Antibody Fv variants against a PRC-barrel domain-containing protein

Target, the PRC-barrel domain-containing protein: MSDNIWGYQETSGHAAGADLIGYKVEATDGHIGKVDKHSDEVDSAYLVVDTGVWIFGKHVLLPAGTVQSIDADEQKIFVNLTKEQIKESPEFDKDKHVGDTGYHQQVGEYYNRNRSA

Starting Fv, heavy chain (HC) and light chain (LC), each numbered sequentially: VH: DVQLQESGPSLVKPSQTLSLTCSVTGDSIKDHWYSWIRKFPGNRLEYMGYVSYSGNTSYNPSLKSRISITRDTSKNQYYLDLNSVTTEDTATYYCANINRGYWGQGTLVTVSA VL: DIVLTQSPATLSVTPGNSVSLSCRASQSIKDWLHWYQQKSHESPRLLIKATSIRISGIPSRFSGSGSGTDFTLSINSVETEDFGMYFCQQDWGNIDTFGGGTKLEIK

This is the structural model for those sequences.
């Protein structure tokens, strides 16, 4: 049972200290974007993904617990979410919400409700 | 409005280093990815590499021993150095934020004795 | 490297008619395929991102489709301003690559 959405699952293949910047992020139904920033802080691990021109926002924050797998050889990250689930998440402002406890709680609760068990 | 502008020499001799500057306005290079792409005679495009907003670089393996991409965030500029050029490096060079579709106007660099 | 093969190399069309441009990838790139237009003496202009997402300001007569290895850019009712080169680009692989282009010209 994964009680901490803010930590990588054992099965994800995450390696401590890995640099994930530039990895391509794929939802279950396609393209999301590329990792701009990430944090591996205990109980606060996440990805910030640059979606480029995706219409709901320029960046999204994905808690580490939403990562299904990381392929370091191909530089890819697969999340167990649909594009619609990500689109409907609490809107992320990269200048305001990184390190914002209120936003992190809100987005964590959202993904806990909406991820596959 | 984001604008990218390439600058540098239009003629370089074989074996020298090709050095180009991309000046960015309307955007901060600390926030986004920036790339170099070149277009050969005959319309073949080649992705050369990028520098990320955190300063990480990635290069086309075909160029890896010869290419360097650097930046100066205080000037909002990033740079291309391509060492040991030959006539096969003659191309139009573009700087770009390719993920967002912003491209410079391009600059033709001819490598000729 | 992932090779993108565009066909036809040249496509002649009378304005008002519709066309389809093909891009085939040497391996699956999921939906990480993007379309550009480049007119003479201009920089490439992004039209379609991620197979089918039309960029703001691009006319609705442009649309993209496909997945995996086979992709299509469709232009309904071609206008005179549409003539020029069209390139596909992928960024699924470890290095971005471009197709060889399709020249769209007036018949």
């Amino acid at each position: 049972m994964s009680d901490n959405i803010w930590g990588y699952q054992e099965t994800s293949g995450h390696a401590a200290g890995a640099d994930l910047i530039g990895y391509k992020v794929e939802a279950t139904d396609g393209h999301i974007g590329k990792v701009d920033k990430h944090s591996d802080e205990v109980d606060s691990a996440y990805l910030v993904v640059d979606t480029g021109v995706w219409i709901f926002g320029k960046h999204v924050l994905l808690p580490a617990g939403t990562v299904q797998s990381i392929d370091a050889d191909e530089q890819k990250i697969f999340v167990n979410l649909t594009k619609e689930q990500i689109k409907e998440s609490p809107e992320f402002d990269k200048d305001k919400h990184v390190g914002d406890t209120g936003y992190h709680q809100q987005v964590g609760e959202y993904y806990n409700r909406n991820r596959s068990a | 409005d984001v604008q990218l502008q390439e600058s540098g020499p239009s003629l370089v001799k074989p074996s020298q280093t090709l050095s180009l500057t991309c000046s960015v306005t309307g955007d901060s290079i600390k926030d986004h990815w920036y790339s170099w792409i070149r277009k050969f005679p005959g319309n073949r495009l080649e992705y050369m590499g990028y520098v990320s907003y955190s300063g990480n670089t990635s290069y086309n393996p075909s160029l890896k021993s010869r290419i360097s991409i650097t930046r100066d965030t205080s000037k909002n500029q990033y740079y291309l150095d391509l060492n040991s050029v030959t006539t096969e490096d003659t191309a139009t060079y573009y700087c770009a934020n390719i993920n967002r579709g912003y491209w410079g106007q391009g600059t033709l660099v001819t490598v000729s004795a | 490297d992932i090779v993108l093969t565009q066909s036809p190399a040249t496509l002649s069309v009378t304005p008002g008619n519709s066309v389809s441009l093909s891009c085939r990838a040497s391996q699956s790139i999921k939906d990480w395929l993007h379309w550009y237009q480049q007119k003479s003496h201009e920089s490439p202009r992004l039209l379609i991102k991620a197979t089918s997402i039309r960029i703001s300001g691009i006319p609705s007569r442009f649309s993209g489709s496909g997945s995996g290895t086979d992709f299509t850019l469709s232009i309904n009712s071609v206008e005179t301003e549409d003539f020029g080169m069209y390139f596909c680009q992928q960024d699924w692989g470890n290095i971005d690559t471009f197709g060889g282009g399709t020249k769209l010209e007036i018949k």

All structures and effects here are computed, and none comes from experiment.

The first step is HC Y50H+Y53F with LC D91T. Predicted binding by this variant falls far behind that of the starting design, which remains the incumbent. Originally, HC Tyr50 grazes target Gly22, HC Tyr53 rests against target Asp36 and Lys37 and hydrogen-bonds to their backbone, and LC Asp91 forms a salt bridge with target Lys34. Phenylalanine lacks the hydroxyl and threonine the charge, so either loss could matter. The variant has no reliable pose in which to check.

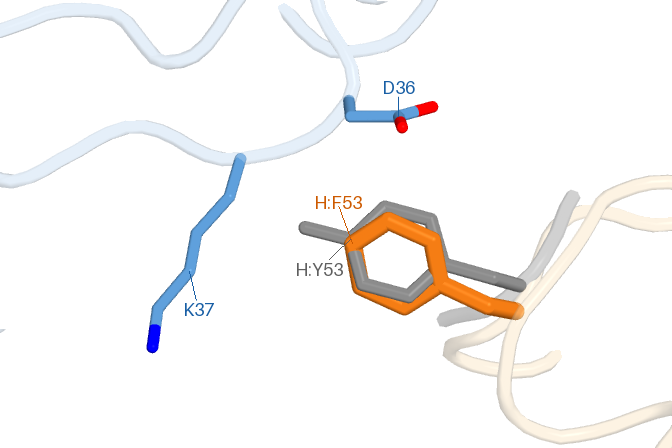
HC Y53F near target Asp36 and Lys37, with the variant laid onto the earlier design's pose (old side chain gray, new one orange, target residues blue). Each close-up shows one of several predicted models, with close polar atoms joined by dashes; the text follows the consensus of the predictions, so the two can differ.

Next is HC S54T. The model suggests that it leaves affinity lower than before, so it is dropped. Ser54, in CDR-H2, only brushes target Ile21. Threonine's extra methyl might crowd the loop, but the complex is too uncertain to show a cause.

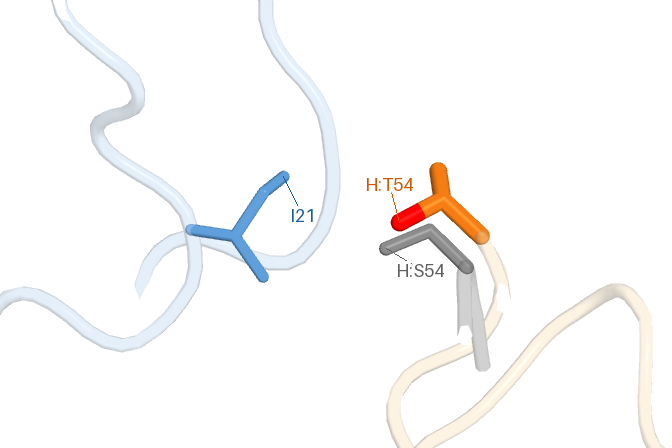
HC S54T near target Ile21.

HC D31E with LC K49R+A50S looks like a step backward in predicted binding and is set aside. In the incumbent, HC Asp31 pairs with target Lys94, while LC Lys49 and Ala50 lie against target Val53 and His31, respectively. The swaps preserve both charges but enlarge every side chain, which may spoil a close fit. No dependable pose emerges to test that.

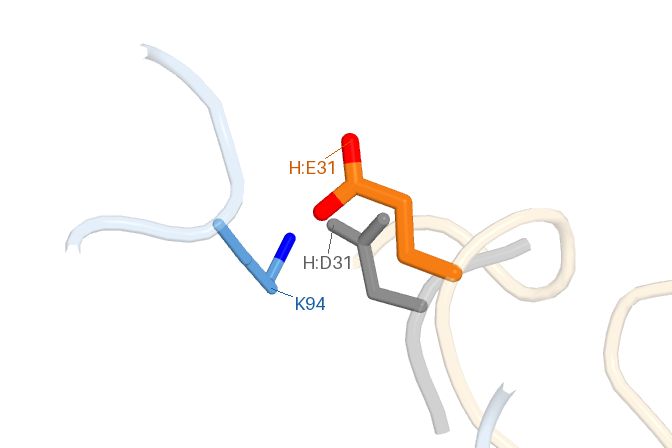
HC D31E near target Lys94, with the variant laid onto the earlier design's pose.

After HC Y50W with LC I53S+N94D, predicted affinity is lower, and the incumbent stays. Tryptophan adds bulk near target Gly22, and serine gives up the nonpolar side chain that LC Ile53 sets against target Trp54. LC Asn94 lightly touches target Lys24, Asp73, Glu74 and Gln75, so aspartate there could be repelled by the acidic pair. The variant's placement is unresolved, leaving these as possibilities.

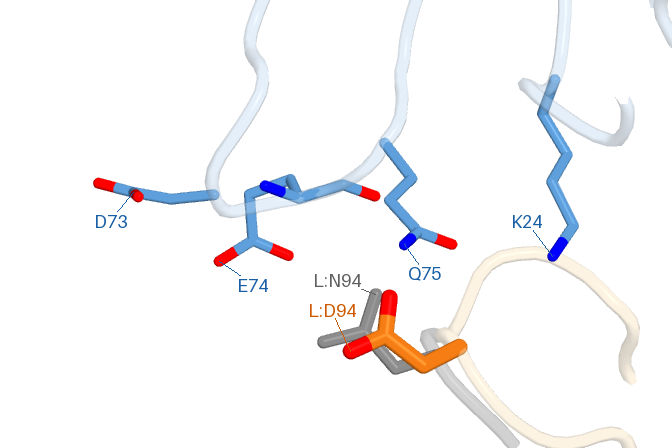
LC N94D near target Lys24, Asp73, Glu74 and Gln75.

In the model, the LC K30T+D91N+N94V variant seems to bind far less strongly than the incumbent, and it is discarded. LC Lys30 and Asn94 make only glancing contacts, the former with target Glu26 and Phe78. Asparagine at LC 91 keeps the shape of aspartate but cannot form the salt bridge to target Lys34. That is a plausible cause, though the swaps come together and yield no trustworthy pose.

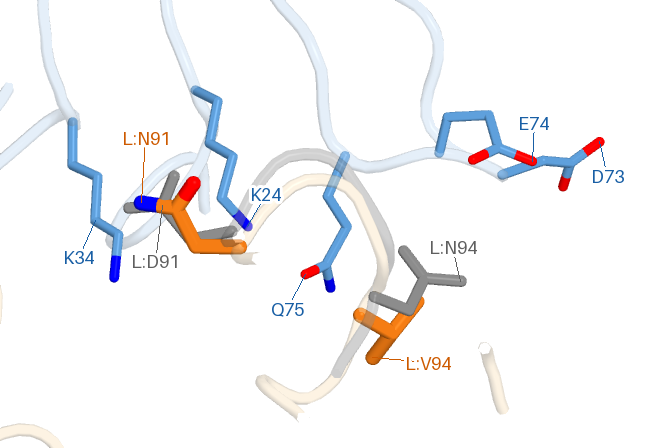
LC D91N+N94V near target Lys24, Lys34, Asp73, Glu74 and Gln75.

Model output for HC N99L: greatly impaired binding, so the incumbent holds. Asn99, in CDR-H3, skims target Asp50, Gly52 and Val53. Leucine trades a polar amide for a hydrocarbon branch, but the variant cannot be placed with confidence, and those faint contacts do not explain so large a drop.

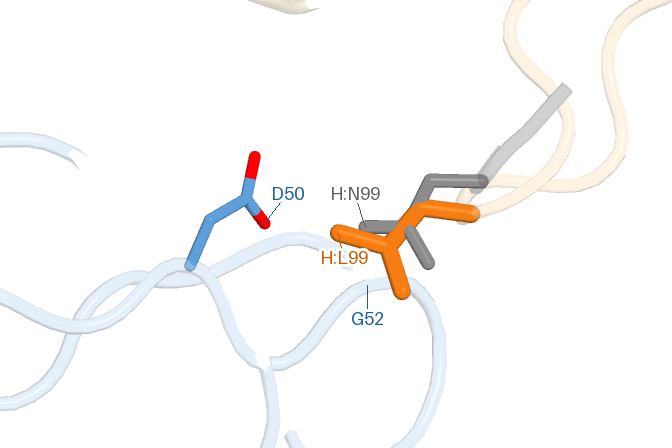
HC N99L near target Asp50 and Gly52.

Predicted binding by HC S52N with LC I55L+D91E trails that of the incumbent, and the set is dropped. HC Ser52 sits at the edge of target Ile21, and LC Ile55 leans on target Val53. Glutamate at LC 91 retains the charge facing target Lys34 but reaches farther. Charge alone may not suffice there, although the accompanying swaps and an uncertain pose prevent a firm reading.

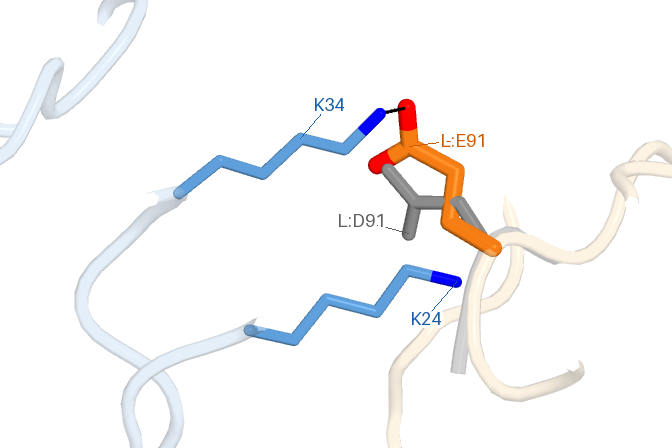
LC D91E near target Lys24 and Lys34.

The model suggests that HC H32L with LC W32Y+I55L lowers affinity, so nothing carries forward. HC His32 is in marginal contact with target Asp50 and His59. LC Trp32 does much more, covering target Lys24, Val25, His31 and Gly33 and hydrogen-bonding to Glu26. Tyrosine's smaller ring may cover that strand surface less well, but there is no settled pose, and this swap is not isolated.

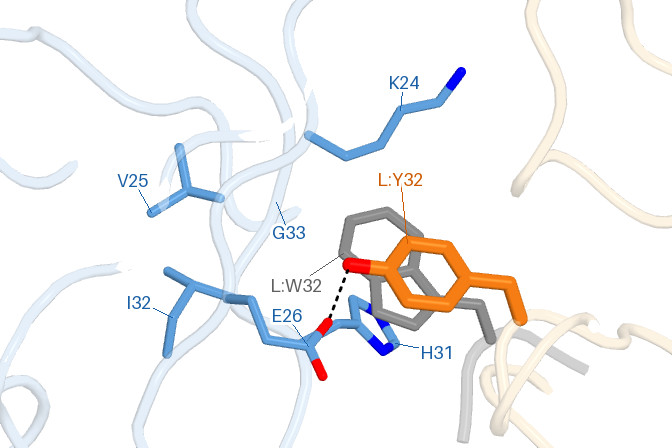
LC W32Y near target Lys24, Val25, Glu26, His31, Ile32 and Gly33.

HC Y53R+S54P with LC I53L looks like a setback in predicted binding, and the incumbent remains. Arginine replaces the ring against target Asp36 and Lys37 with a long cation, proline constrains the CDR-H2 backbone, and leucine reshapes the side chain facing target Trp54. Without a credible pose, their effects cannot be separated.

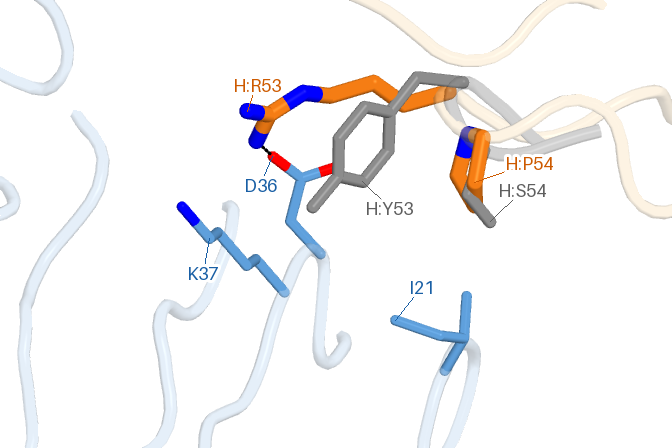
HC Y53R+S54P near target Ile21, Asp36 and Lys37.

After HC N56R, computed affinity is lower, and the swap is dropped. Asn56 hydrogen-bonds to target Asp19. Arginine could in principle make this a salt bridge, but the model finds no convincing arrangement, so a complementary charge is apparently not enough here.

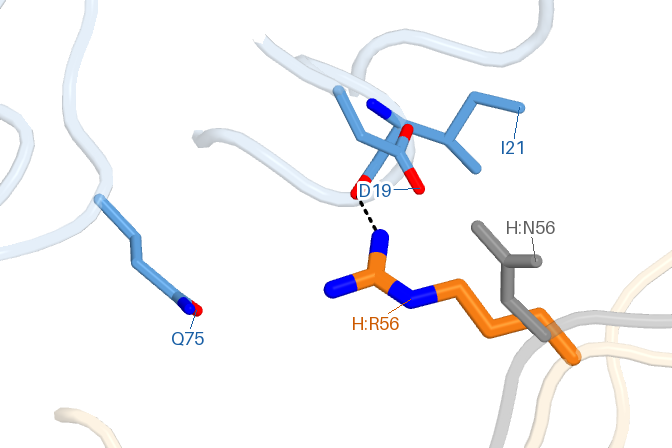
HC N56R near target Asp19, Ile21 and Gln75.

The HC Y53S+N56K+N99L variant seems, in the model, to bind far more strongly than the incumbent, and it takes over. Ser53 gives up tyrosine's packing and backbone hydrogen bonds but still hydrogen-bonds to target Asp36. Lys56 turns the hydrogen bond with target Asp19 into a salt bridge, lies along Asp19 and Ile21, and hydrogen-bonds to the Ile21 backbone. Leu99 nestles against target Lys34 and Asp50. The unchanged HC Arg100 also gains a salt bridge to target Asp50 and a hydrogen bond to the Gly57 backbone.

Since N99L alone was strongly unfavorable, its effect appears to depend on the CDR-H2 swaps. Perhaps the smaller Ser53 and the anchored Lys56 let the heavy chain settle so that leucine fits. No single swap can take the credit.

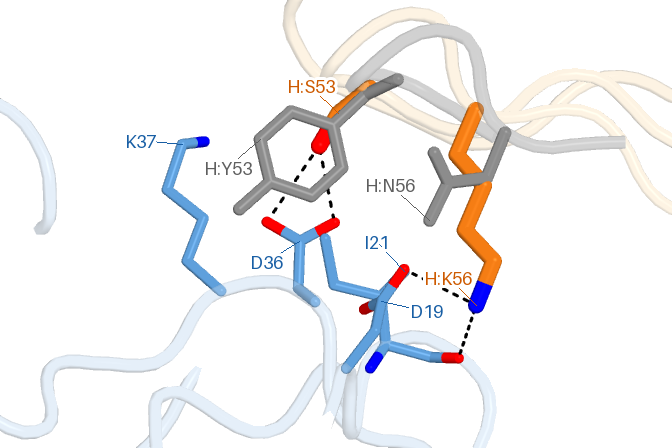
HC Y53S+N56K near target Asp19, Ile21, Asp36 and Lys37.

Model output for LC K49A: improved binding, making this variant the incumbent. Lys49, a framework residue, presses on target Val53, whereas alanine scarcely reaches it. The lost contact does not explain the gain. Possibly it helps to remove an unpaired charge from beside a nonpolar side chain.

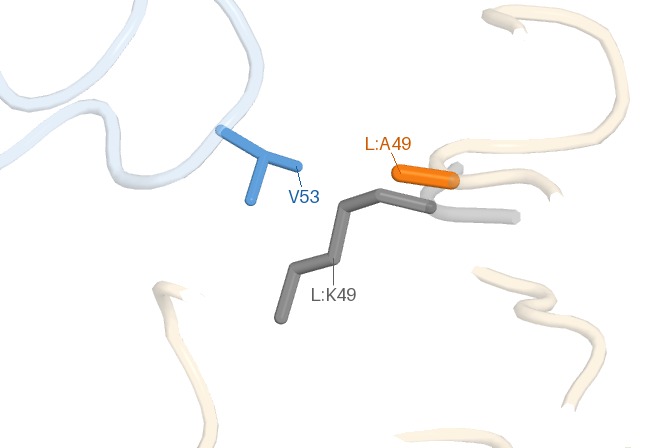
LC K49A near target Val53.

Predicted binding by the LC W92Y variant falls short of the incumbent's, so tryptophan stays. Trp92, in CDR-L3, spreads over target Glu26, Lys76 and Phe78. Tyrosine keeps the packing and backbone hydrogen bond with Lys76 but loses the other two residues. Meanwhile, target Glu26 gains a salt bridge from LC Lys30 and packing from LC Trp32, and is no longer close to the like charge of LC Asp31. Those benefits apparently do not make up for the smaller ring.

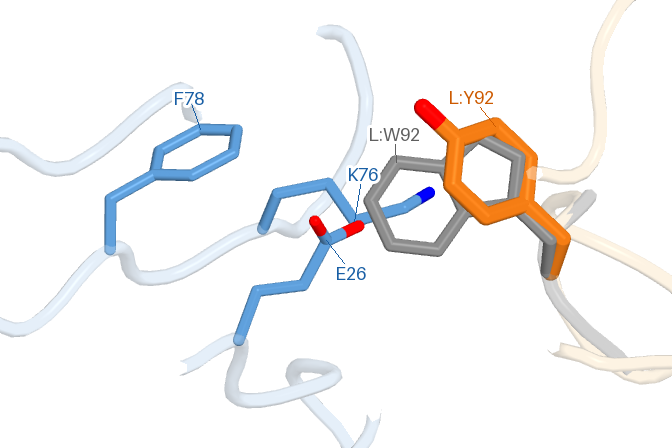
LC W92Y near target Glu26, Lys76 and Phe78.

The model suggests that HC W33F raises affinity, and it joins the incumbent. Trp33, in CDR-H1, sits on target Ile21 and Gly22 and hydrogen-bonds to Asp36. Phenylalanine cannot make that bond, but it keeps the packing and extends it to target Val35 and Asp36. A snugger fit probably outweighs both this loss and that of the backbone hydrogen bond between LC Trp92 and target Lys76.

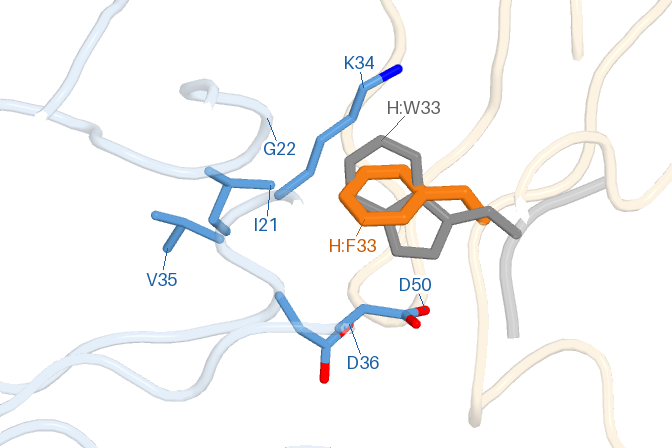
HC W33F near target Ile21, Gly22, Lys34, Val35, Asp36 and Asp50.

LC K30R looks like a wash in predicted binding, so the incumbent stands. Lys30 only just reaches target Glu26, while arginine lies against it and forms a salt bridge. The new pairing may merely offset the cost of taking charged groups out of water.

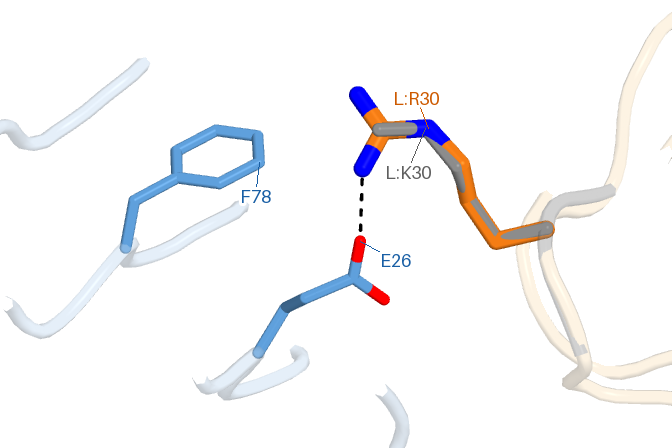
LC K30R near target Glu26 and Phe78.

The best design overall carries HC W33F+Y53S+N56K+N99L and LC K49A. It has a confidently modelled interface and far better predicted binding than the start.

Final Fv: VH: DVQLQESGPSLVKPSQTLSLTCSVTGDSIKDHFYSWIRKFPGNRLEYMGYVSSSGKTSYNPSLKSRISITRDTSKNQYYLDLNSVTTEDTATYYCANILRGYWGQGTLVTVSA VL: DIVLTQSPATLSVTPGNSVSLSCRASQSIKDWLHWYQQKSHESPRLLIAATSIRISGIPSRFSGSGSGTDFTLSINSVETEDFGMYFCQQDWGNIDTFGGGTKLEIK

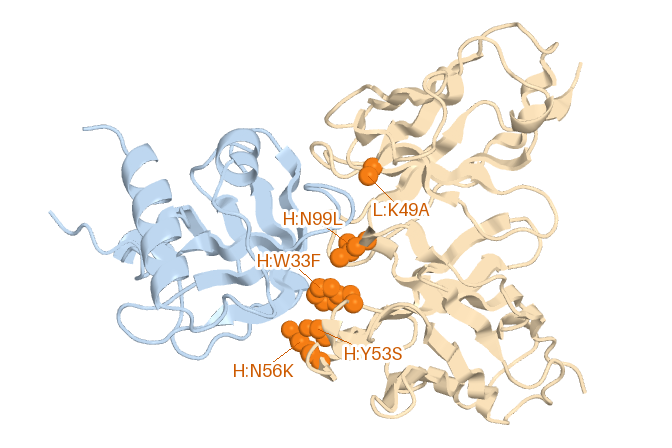
The whole final complex, with the target pale blue, the binder pale orange and side chains that differ from the start as orange spheres.

For this target, the predictions favor matched charges around well-fitted rings. HC Asp31 and LC Asp91 meet target Lys94 and Lys34, while HC Lys56 and Arg100 meet target Asp19 and Asp50. Lys56 is favored as part of a set, with a small polar serine at HC 53 beside target Asp36 and leucine at HC 99 against target Lys34 and Asp50. Ring size depends on the site: phenylalanine at HC 33 over target Ile21, Gly22 and Val35, but tryptophan at LC 92 over target Glu26, Lys76 and Phe78. LC Trp32 covers the neighboring strands. Near target Val53 and Trp54, the favored design offers nonpolar residues, with alanine at LC 49 and isoleucines at LC 53 and 55.

The predictions argue against tyrosine at LC 92 and against HC S54T, N56R or N99L made alone in the starting design. Replacing LC Asp91 or Trp32 also looks risky, though that evidence comes only from combined swaps. An added salt bridge to target Glu26 does not by itself improve predicted binding.